The target, a capsid cement protein from Marinagarivorans algicola: MKNFKSEGNNLDLTAPAGGVKSGALYILNGLAVVAKANAAAGKAFVGMRVGIFQLPKANAVAADQGAVAYWDASKNQAVAKAEGNQKIGVFPYGAQGGNNSADVLLTGQLVE

The starting binder, an 84-residue minibinder: SFMLREKFEEFDEFFRSQGRDTGKIVEKLQKAVEKILENGGTKNDISDAFEDFYEDVKKEDGKEFSEEQFAAYNELIRAAKALV

Co-folded model of the target and the binder:
């Protein structure tokens, strides 16, 4: 096979306006990634497309094991509500109300 | 069901005992949950209703939930989701 380039899990990307911070989630059109390191706007960075990340979560959100995780871009936090938010993966271990973070599995699917 | 209604009554009594006047807001939540169950809604619909409840209570007095209030909140969510 001569057209395989990579696993596609870690991507060489260009930081959007405002730059990126290590460990933060960014949505770049149809792509959701966690930035592996800091980078200024317009500089190269590695975006991790899949994996389990501890991300900010809306405090009152309670999600069952395997529930769909959405990103609230206005507050930069994971939620379980689809309306007005972008699908990024699942809560592999669920989440309880009262916690400001949760483990989120980024599934690498098209963000809509 | 009578058991879910009793759980809502206990929940309201607990929040009131914690100094939060939530009676109408708990009633609104209970009616929303009952409608979800009647209409064949999902566990996500239950979660959404409880998030709205949290925001309504927070708007009323400006206070976060305590650890004990979140424990009661999480227990009631589980009970409601078990009926979906």
């Amino acid at each position: 096979m001569k057209n395989f380039k990579s696993e596609g899990n870690n991507l060489d990307l260009t930081a959007p306006a405002g730059g990126v911070k290590s460990g933060a989630l960014y949505i770049l059109n149809g792509l959701a990634v966690v930035a592996k390191a800091n980078a200024a706007a317009g500089k190269a960075f590695v975006g991790m497309r899949v994996g389990i990340f501890q991300l900010p979560k809306a405090n009152a959100v309670a999600a069952d094991q395997g529930a769909v995780a959405y990103w609230d871009a206005s507050k930069n936090q994971a939620v379980a509500k689809a309306e007005g938010n972008q699908k990024i993966g699942v809560f592999p271990y669920g989440a309880q109300g009262g916690n400001n973070s949760a483990d989120v599995l980024l599934t690498g699917q098209l963000v809509e | 069901s009578f058991m879910l209604r009793e759980k809502f009554e206990e929940f309201d009594e607990f929040f009131r005992s914690q100094g939060r006047d939530t009676g109408k807001i708990v009633e609104k939540l209970q009616k929303a949950v009952e409608k979800i169950l009647e209409n064949g809604g999902t566990k996500n619909d239950i979660s959404d209703a409880f998030e709205d409840f949290y925001e309504d209570v927070k708007k009323e007095d400006g206070k976060e939930f305590s650890e004990e209030q979140f424990a009661a909140y999480n227990e009631l969510i589980r009970a409601a989701k078990a009926l979906v």

The site consists mostly of target loops (Asn59 to Asp64, Ala80 and Lys81, Gln96 to Gly98), with strand residues Ala67, Val68 and Tyr70 alongside. The binder faces it with helices 3 and 4. All structures and binding outcomes here are computed, and none has been measured. Each trial alters the working design, the best one so far.

Trial 1. Binder Tyr54, on helix 3, rests against target Ala60. What does glutamine in place of Tyr54 do to binding?

Prediction: It weakens binding. No reliable bound pose emerges, perhaps because a flexible polar side chain covers alanine less well than a ring does.

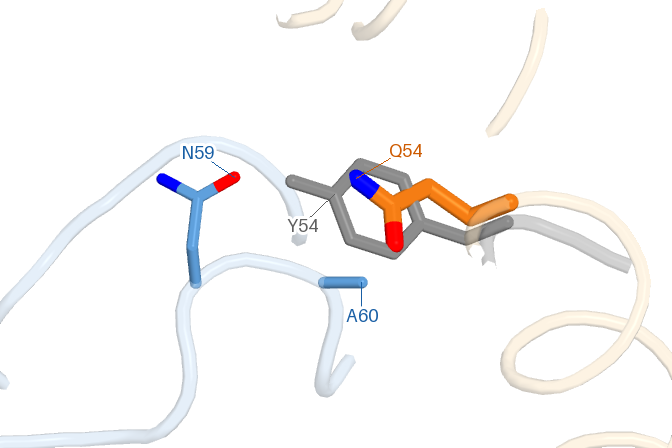
Glutamine in place of binder Tyr54 near target Asn59 and Ala60, with the old side chain gray, the new one orange and target residues blue. Each close-up shows one of several predicted models, with close polar atoms joined by dashes; a bond that most other predictions lack is treated as absent in the text.

Trial 2. Binder Phe70, on helix 4, lies against target Asn59, Ala60, Gly97 and Gly98. Does tyrosine in place of Phe70 help, hurt or make no difference?

Prediction: It hurts. The model cannot place the binder with confidence. The only addition is a hydroxyl, which may be crowded or lack a partner between these loops.

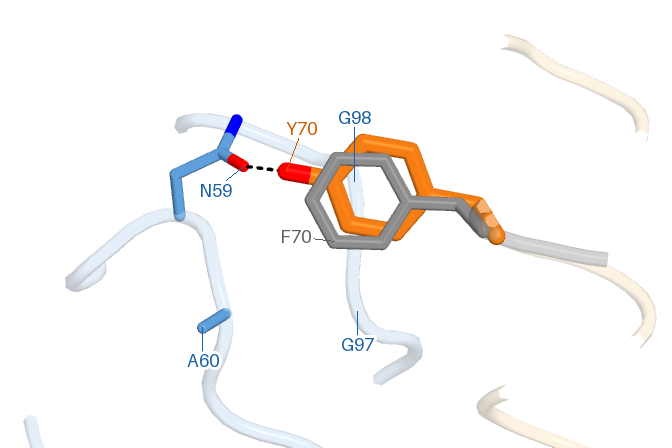
Tyrosine in place of binder Phe70, with target Asn59, Ala60, Gly97 and Gly98.

Trial 3. Binder Lys43, on helix 3, only grazes target Asp64. How does arginine in place of Lys43 alter the interaction?

Prediction: The interaction is enhanced. Arg43 forms a salt bridge with Asp64, probably because its longer reach and broad charged tip suit the carboxylate. It joins the working design.

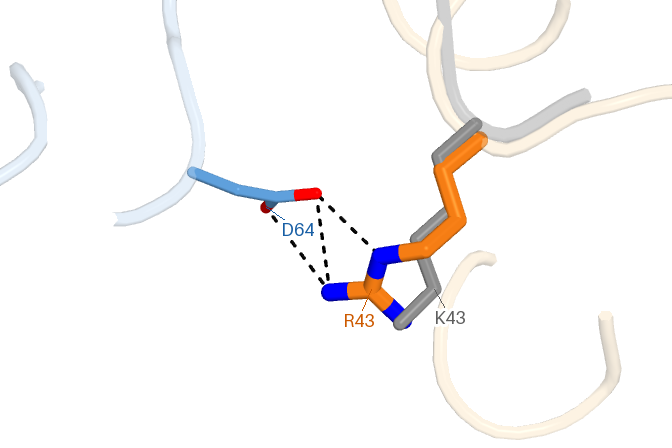
Arginine in place of binder Lys43, with target Asp64.

Trial 4. Binder Asp48 brushes target Lys81, Tyr73 hydrogen-bonds to the backbone of target Ala60, and Ile77 just reaches target Ala62. Is binding enhanced by asparagine in place of Asp48, leucine in place of Tyr73 and glutamine in place of Ile77?

Prediction: No, it is greatly diminished, and the pose becomes uncertain. Leucine cannot make the tyrosine's hydrogen bond, but any of the three mutations could contribute.

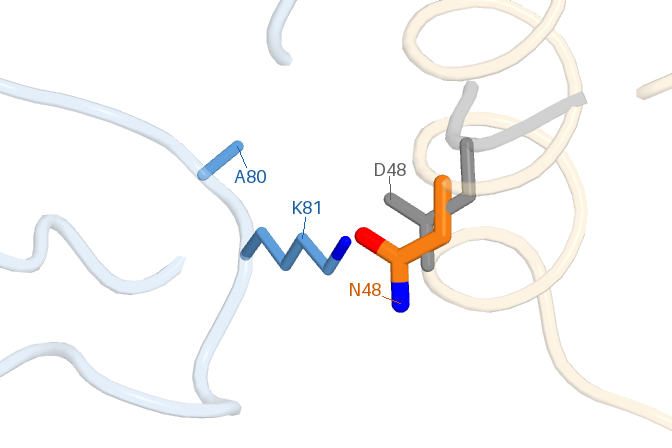
Asparagine in place of binder Asp48, with target Ala80 and Lys81.

Trial 5. Binder Tyr54 still covers target Ala60. What does leucine in place of Tyr54 do to binding?

Prediction: It weakens binding sharply, leaving no dependable pose. Since polar glutamine and nonpolar leucine both fall short, the tyrosine's shape or reach seems to matter more than hydrophobicity alone.

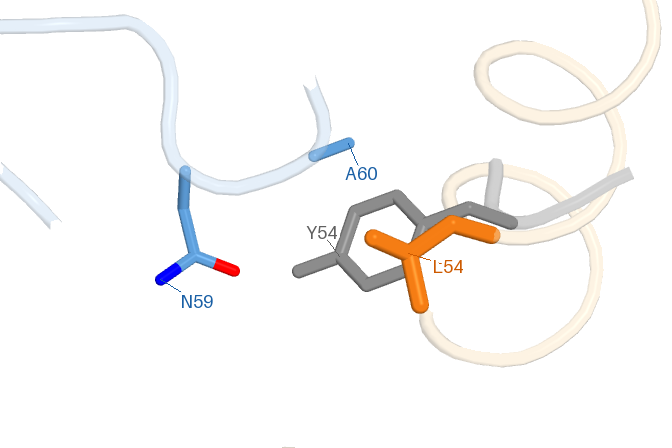
Leucine in place of binder Tyr54, with target Asn59 and Ala60.

Trial 6. Binder Glu51 leans on target Val61, Tyr54 on Ala60, and Phe70 on the loops carrying Ala60 and Gly97. How do lysine in place of Glu51, glutamate in place of Tyr54 and valine in place of Phe70 rate together: helpful, harmful or neutral?

Prediction: Very harmful. No convincing complex forms in the model. Two rings disappear and a charge reverses, so the cause cannot be singled out.

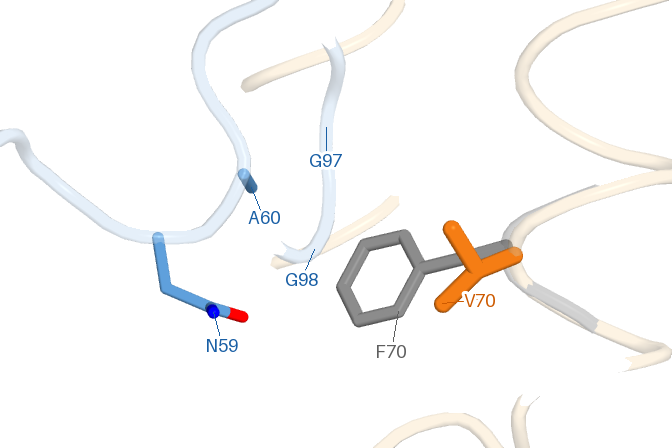
Valine in place of binder Phe70, laid onto the earlier design's pose, with target Asn59, Ala60, Gly97 and Gly98.

Trial 7. Binder Glu51 touches target Val61, while Phe70 and Tyr73 both meet target Ala60. How do aspartate in place of Glu51, methionine in place of Phe70 and aspartate in place of Tyr73 alter the interaction?

Prediction: The interaction is greatly diminished, with the binder's placement unresolved. Losing two rings from helix 4 is a plausible cause, though this trial isolates neither.

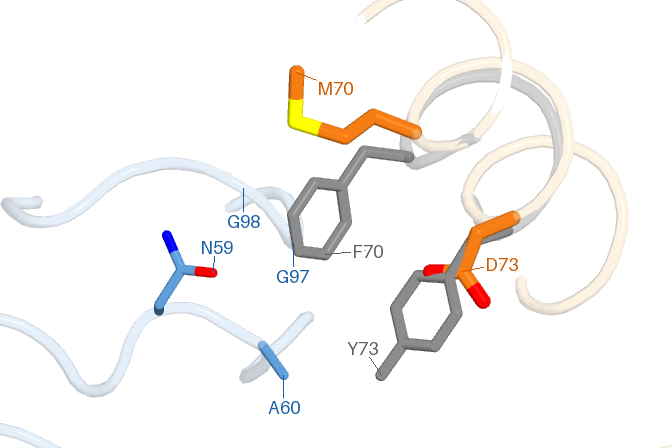
Methionine in place of binder Phe70 and aspartate in place of Tyr73, laid onto the earlier design's pose, with target Asn59, Ala60, Gly97 and Gly98.

Trial 8. Binder Tyr73 hydrogen-bonds to the backbone of target Ala60. Is binding enhanced by tryptophan in place of Tyr73?

Prediction: No, it is much diminished. Trp73 contacts target Ala60 and Gly97, but the hydrogen bond is gone and binder Phe70 loses touch with Ala60. A larger ring apparently cannot make up for a well-placed hydroxyl.

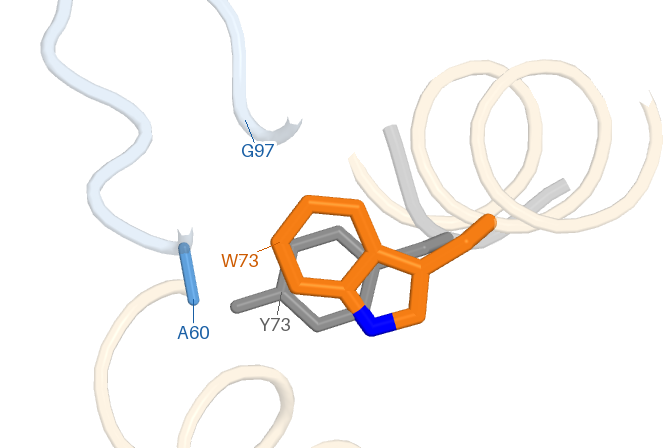
Tryptophan in place of binder Tyr73, with target Ala60 and Gly97.

Trial 9. Binder Asp48, on helix 3, makes only glancing contact with target Lys81. What does valine in place of Asp48 do to binding?

Prediction: It strengthens binding. Val48 settles against that lysine, probably along its hydrocarbon stem. Binder Arg43 also gains packing against target Asp64, as does binder Asn74 against Gly97. The valine is kept.

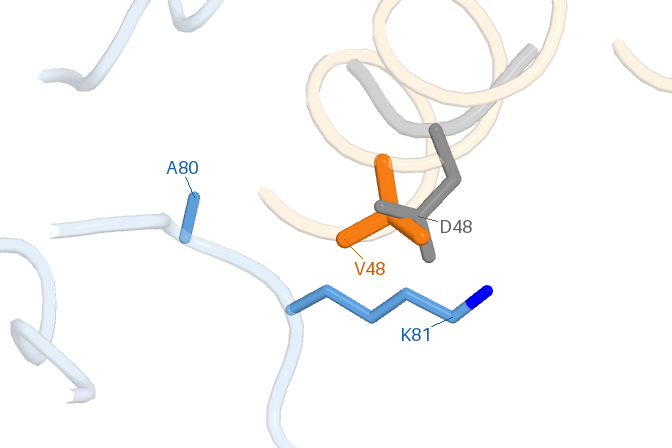
Valine in place of binder Asp48, with target Ala80 and Lys81.

Trial 10. Binder Asn74, on helix 4, sits against target Gly97 and hydrogen-bonds to its backbone. Does proline in place of Asn74 help, hurt or make no difference?

Prediction: It hurts badly, and no trustworthy pose remains. Proline lacks the side-chain amide and likely distorts the helix that also carries Phe70 and Tyr73.

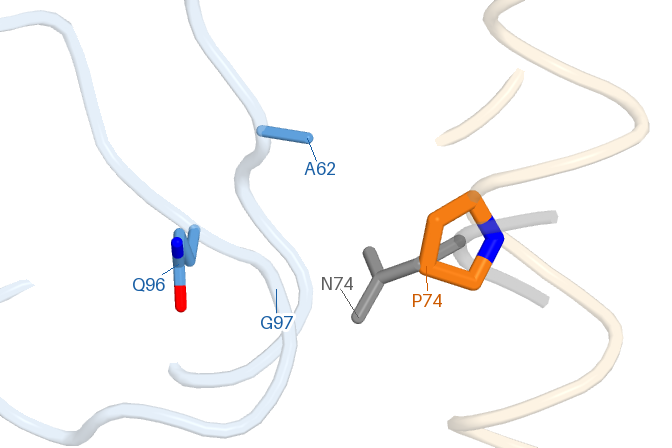
Proline in place of binder Asn74, with target Ala62, Gln96 and Gly97.

Trial 11. Binder Phe70 spans target Asn59, Ala60, Gly97 and Gly98. How does tryptophan in place of Phe70 alter the interaction?

Prediction: The interaction is enhanced. Trp70 meets the same residues, while binder Glu51 gains packing against target Ala80 and hydrogen bonds to the backbone of target Ala80 and Lys81. Glycines leave the backbone exposed, which may suit a broad ring. Tyrosine's earlier setback then looks like a matter of its hydroxyl rather than overall size. Trp70 is carried forward.

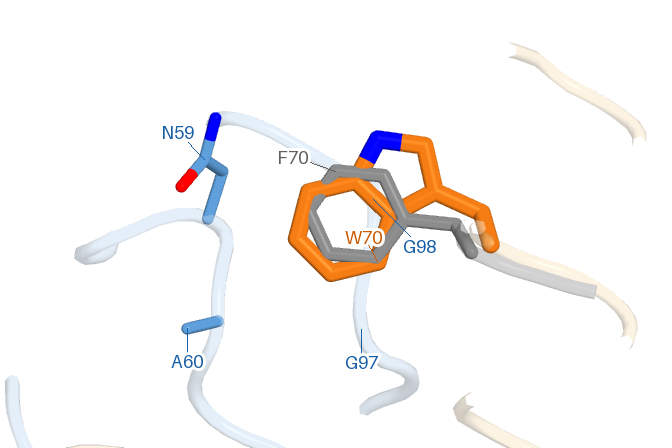
Tryptophan in place of binder Phe70, with target Asn59, Ala60, Gly97 and Gly98.

Trial 12. Binder Met3 (helix 1), Thr22 (a loop) and Val26 (helix 2) make no lasting target contact. Is binding enhanced by phenylalanine in place of Met3, leucine in place of Thr22 and isoleucine in place of Val26?

Prediction: Yes, enhanced. The new residues also lack steady target contact, though binder Glu55 gains a salt bridge with target Lys75. Better internal packing is possible, but the contacts do not explain the result. All three enter the working design.

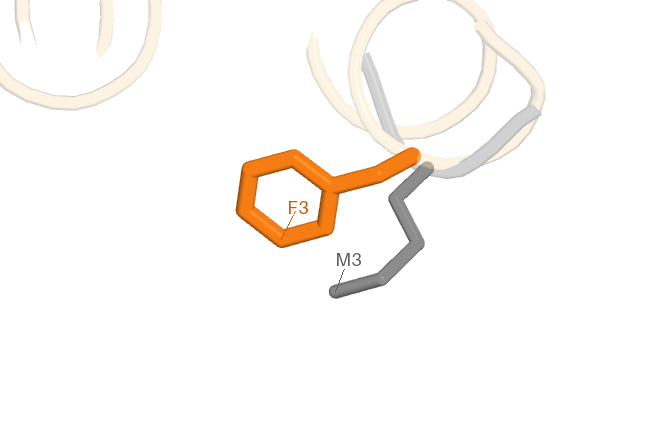
Phenylalanine in place of binder Met3, with no target residue close enough to be drawn.

Trial 13. Binder Asp52, on helix 3, forms a salt bridge with target Lys81. What does glutamate in place of Asp52 do to binding?

Prediction: Nothing notable; binding holds about steady. Glu52 keeps the bridge, suggesting that the flexible lysine accepts either length, although the bridge from binder Glu55 to target Lys75 disappears. Asp52 stays.

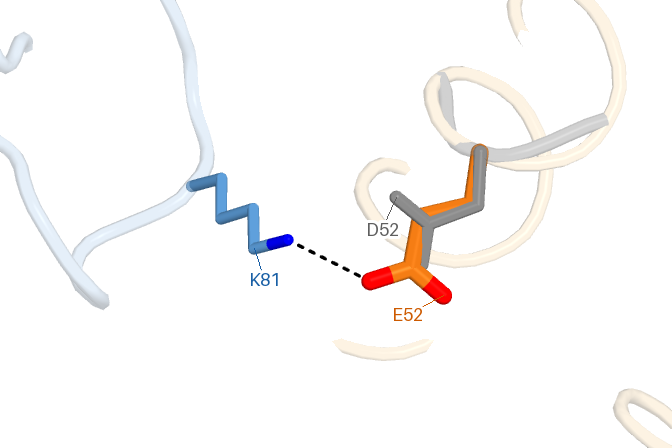
Glutamate in place of binder Asp52, with target Lys81.

Trial 14. Binder Asp52 pairs with target Lys81, Trp70 covers the Ala60 and Gly97 loops, and Asn74 hydrogen-bonds to Gly97. How do glutamine in place of Asp52, serine in place of Trp70 and histidine in place of Asn74 rate together: helpful, harmful or neutral?

Prediction: Very harmful. The model finds no clear binding arrangement. Shrinking tryptophan to serine probably strips away much contact surface, but the other mutations may share responsibility.

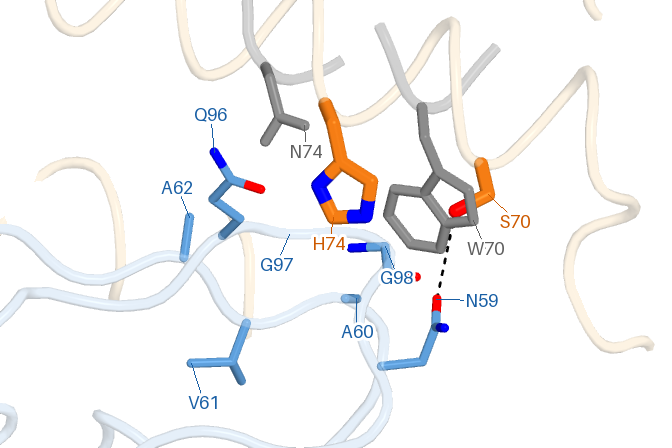
Histidine in place of binder Asn74 and serine in place of Trp70, with target Asn59 to Ala62 and Gln96 to Gly98.

Trial 15. Binder Tyr73 now lies against target Ala60 and Gly97, still hydrogen-bonded to the Ala60 backbone. How does leucine in place of Tyr73, on its own, alter the interaction?

Prediction: The interaction is diminished. Leu73 holds no steady contact with the target. Together with the tryptophan result, this suggests that the position needs tyrosine's particular reach and hydroxyl.

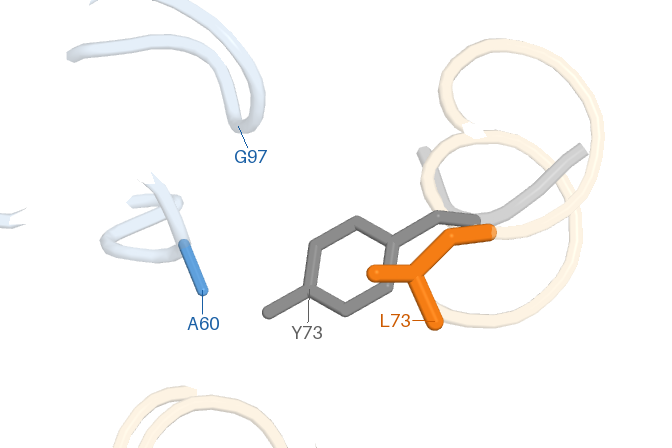
Leucine in place of binder Tyr73, with target Ala60 and Gly97.

Trial 16. Binder Glu51 touches target Val61 and Ala80 and hydrogen-bonds to the backbone of target Ala80 and Lys81. Binder Glu55 pairs with target Lys75, and Ile77 rests on target Ala62. Is binding enhanced by aspartate in place of Glu51, aspartate in place of Glu55 and phenylalanine in place of Ile77?

Prediction: Yes, enhanced. Asp51 retains only Val61, Asp55 has no steady partner, and Phe77 covers both Ala62 and Ala63. Binder Asn44 gains a hydrogen bond to the target's Val68 backbone, and Arg43 gains packing against Asp64. Binder Asn74 shifts its packing from Gly97 to Gln96, Trp70 leaves Asn59, and Asp52 loses its salt bridge. Wider coverage of the alanines may outweigh the losses, but no single mutation can be credited. All three are kept.

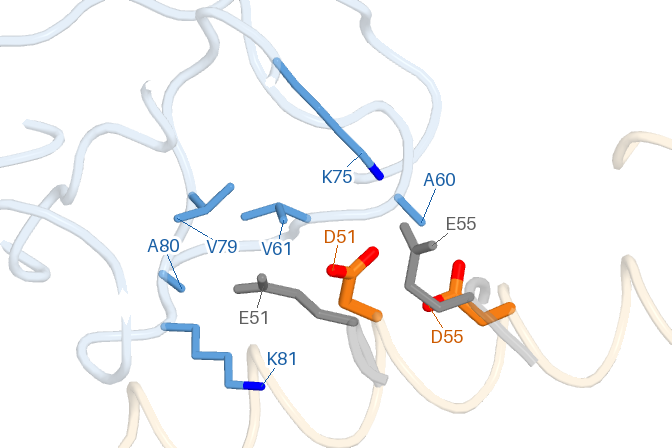
Aspartate in place of binder Glu51 and of Glu55, with target Ala60, Val61, Lys75, Val79, Ala80 and Lys81.

This design is the best overall, with a confidently modelled interface and predicted binding far better than at the start.

Its sequence: SFFLREKFEEFDEFFRSQGRDLGKIIEKLQKAVEKILENGGTRNDISVAFDDFYDDVKKEDGKEFSEEQWAAYNELFRAAKALV

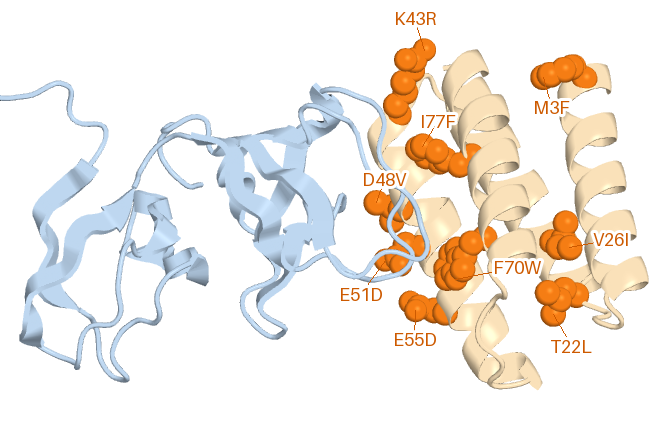
The whole final complex, with the target pale blue, the binder pale orange and side chains that differ from the start as orange spheres.

For this target, the predictions favor aromatic rings over the small residues of its loops: binder Tyr54 on Ala60, Trp70 across Ala60, Gly97 and Gly98, and Tyr73 hydrogen-bonded to the Ala60 backbone. Phe77 over Ala62 and Ala63 fits the pattern, though it is never tested alone.

Around those rings, the favored design hydrogen-bonds to the target's backbone through binder Asn44 (to Val68 and Ala80), Ser47 (to Ala62) and Asn74 (to Gly97). Target Asp64 is matched by positive charges, binder Arg43 and the binder's own Lys81. Beside target Lys81, the predictions prefer nonpolar valine to aspartate at binder position 48, and the salt bridges from positions 52 and 55 appear dispensable.

The predictions argue against smaller, nonaromatic residues at binder position 54, tyrosine at 70, proline at 74, replacing Tyr73, and combinations that remove the ring at 70.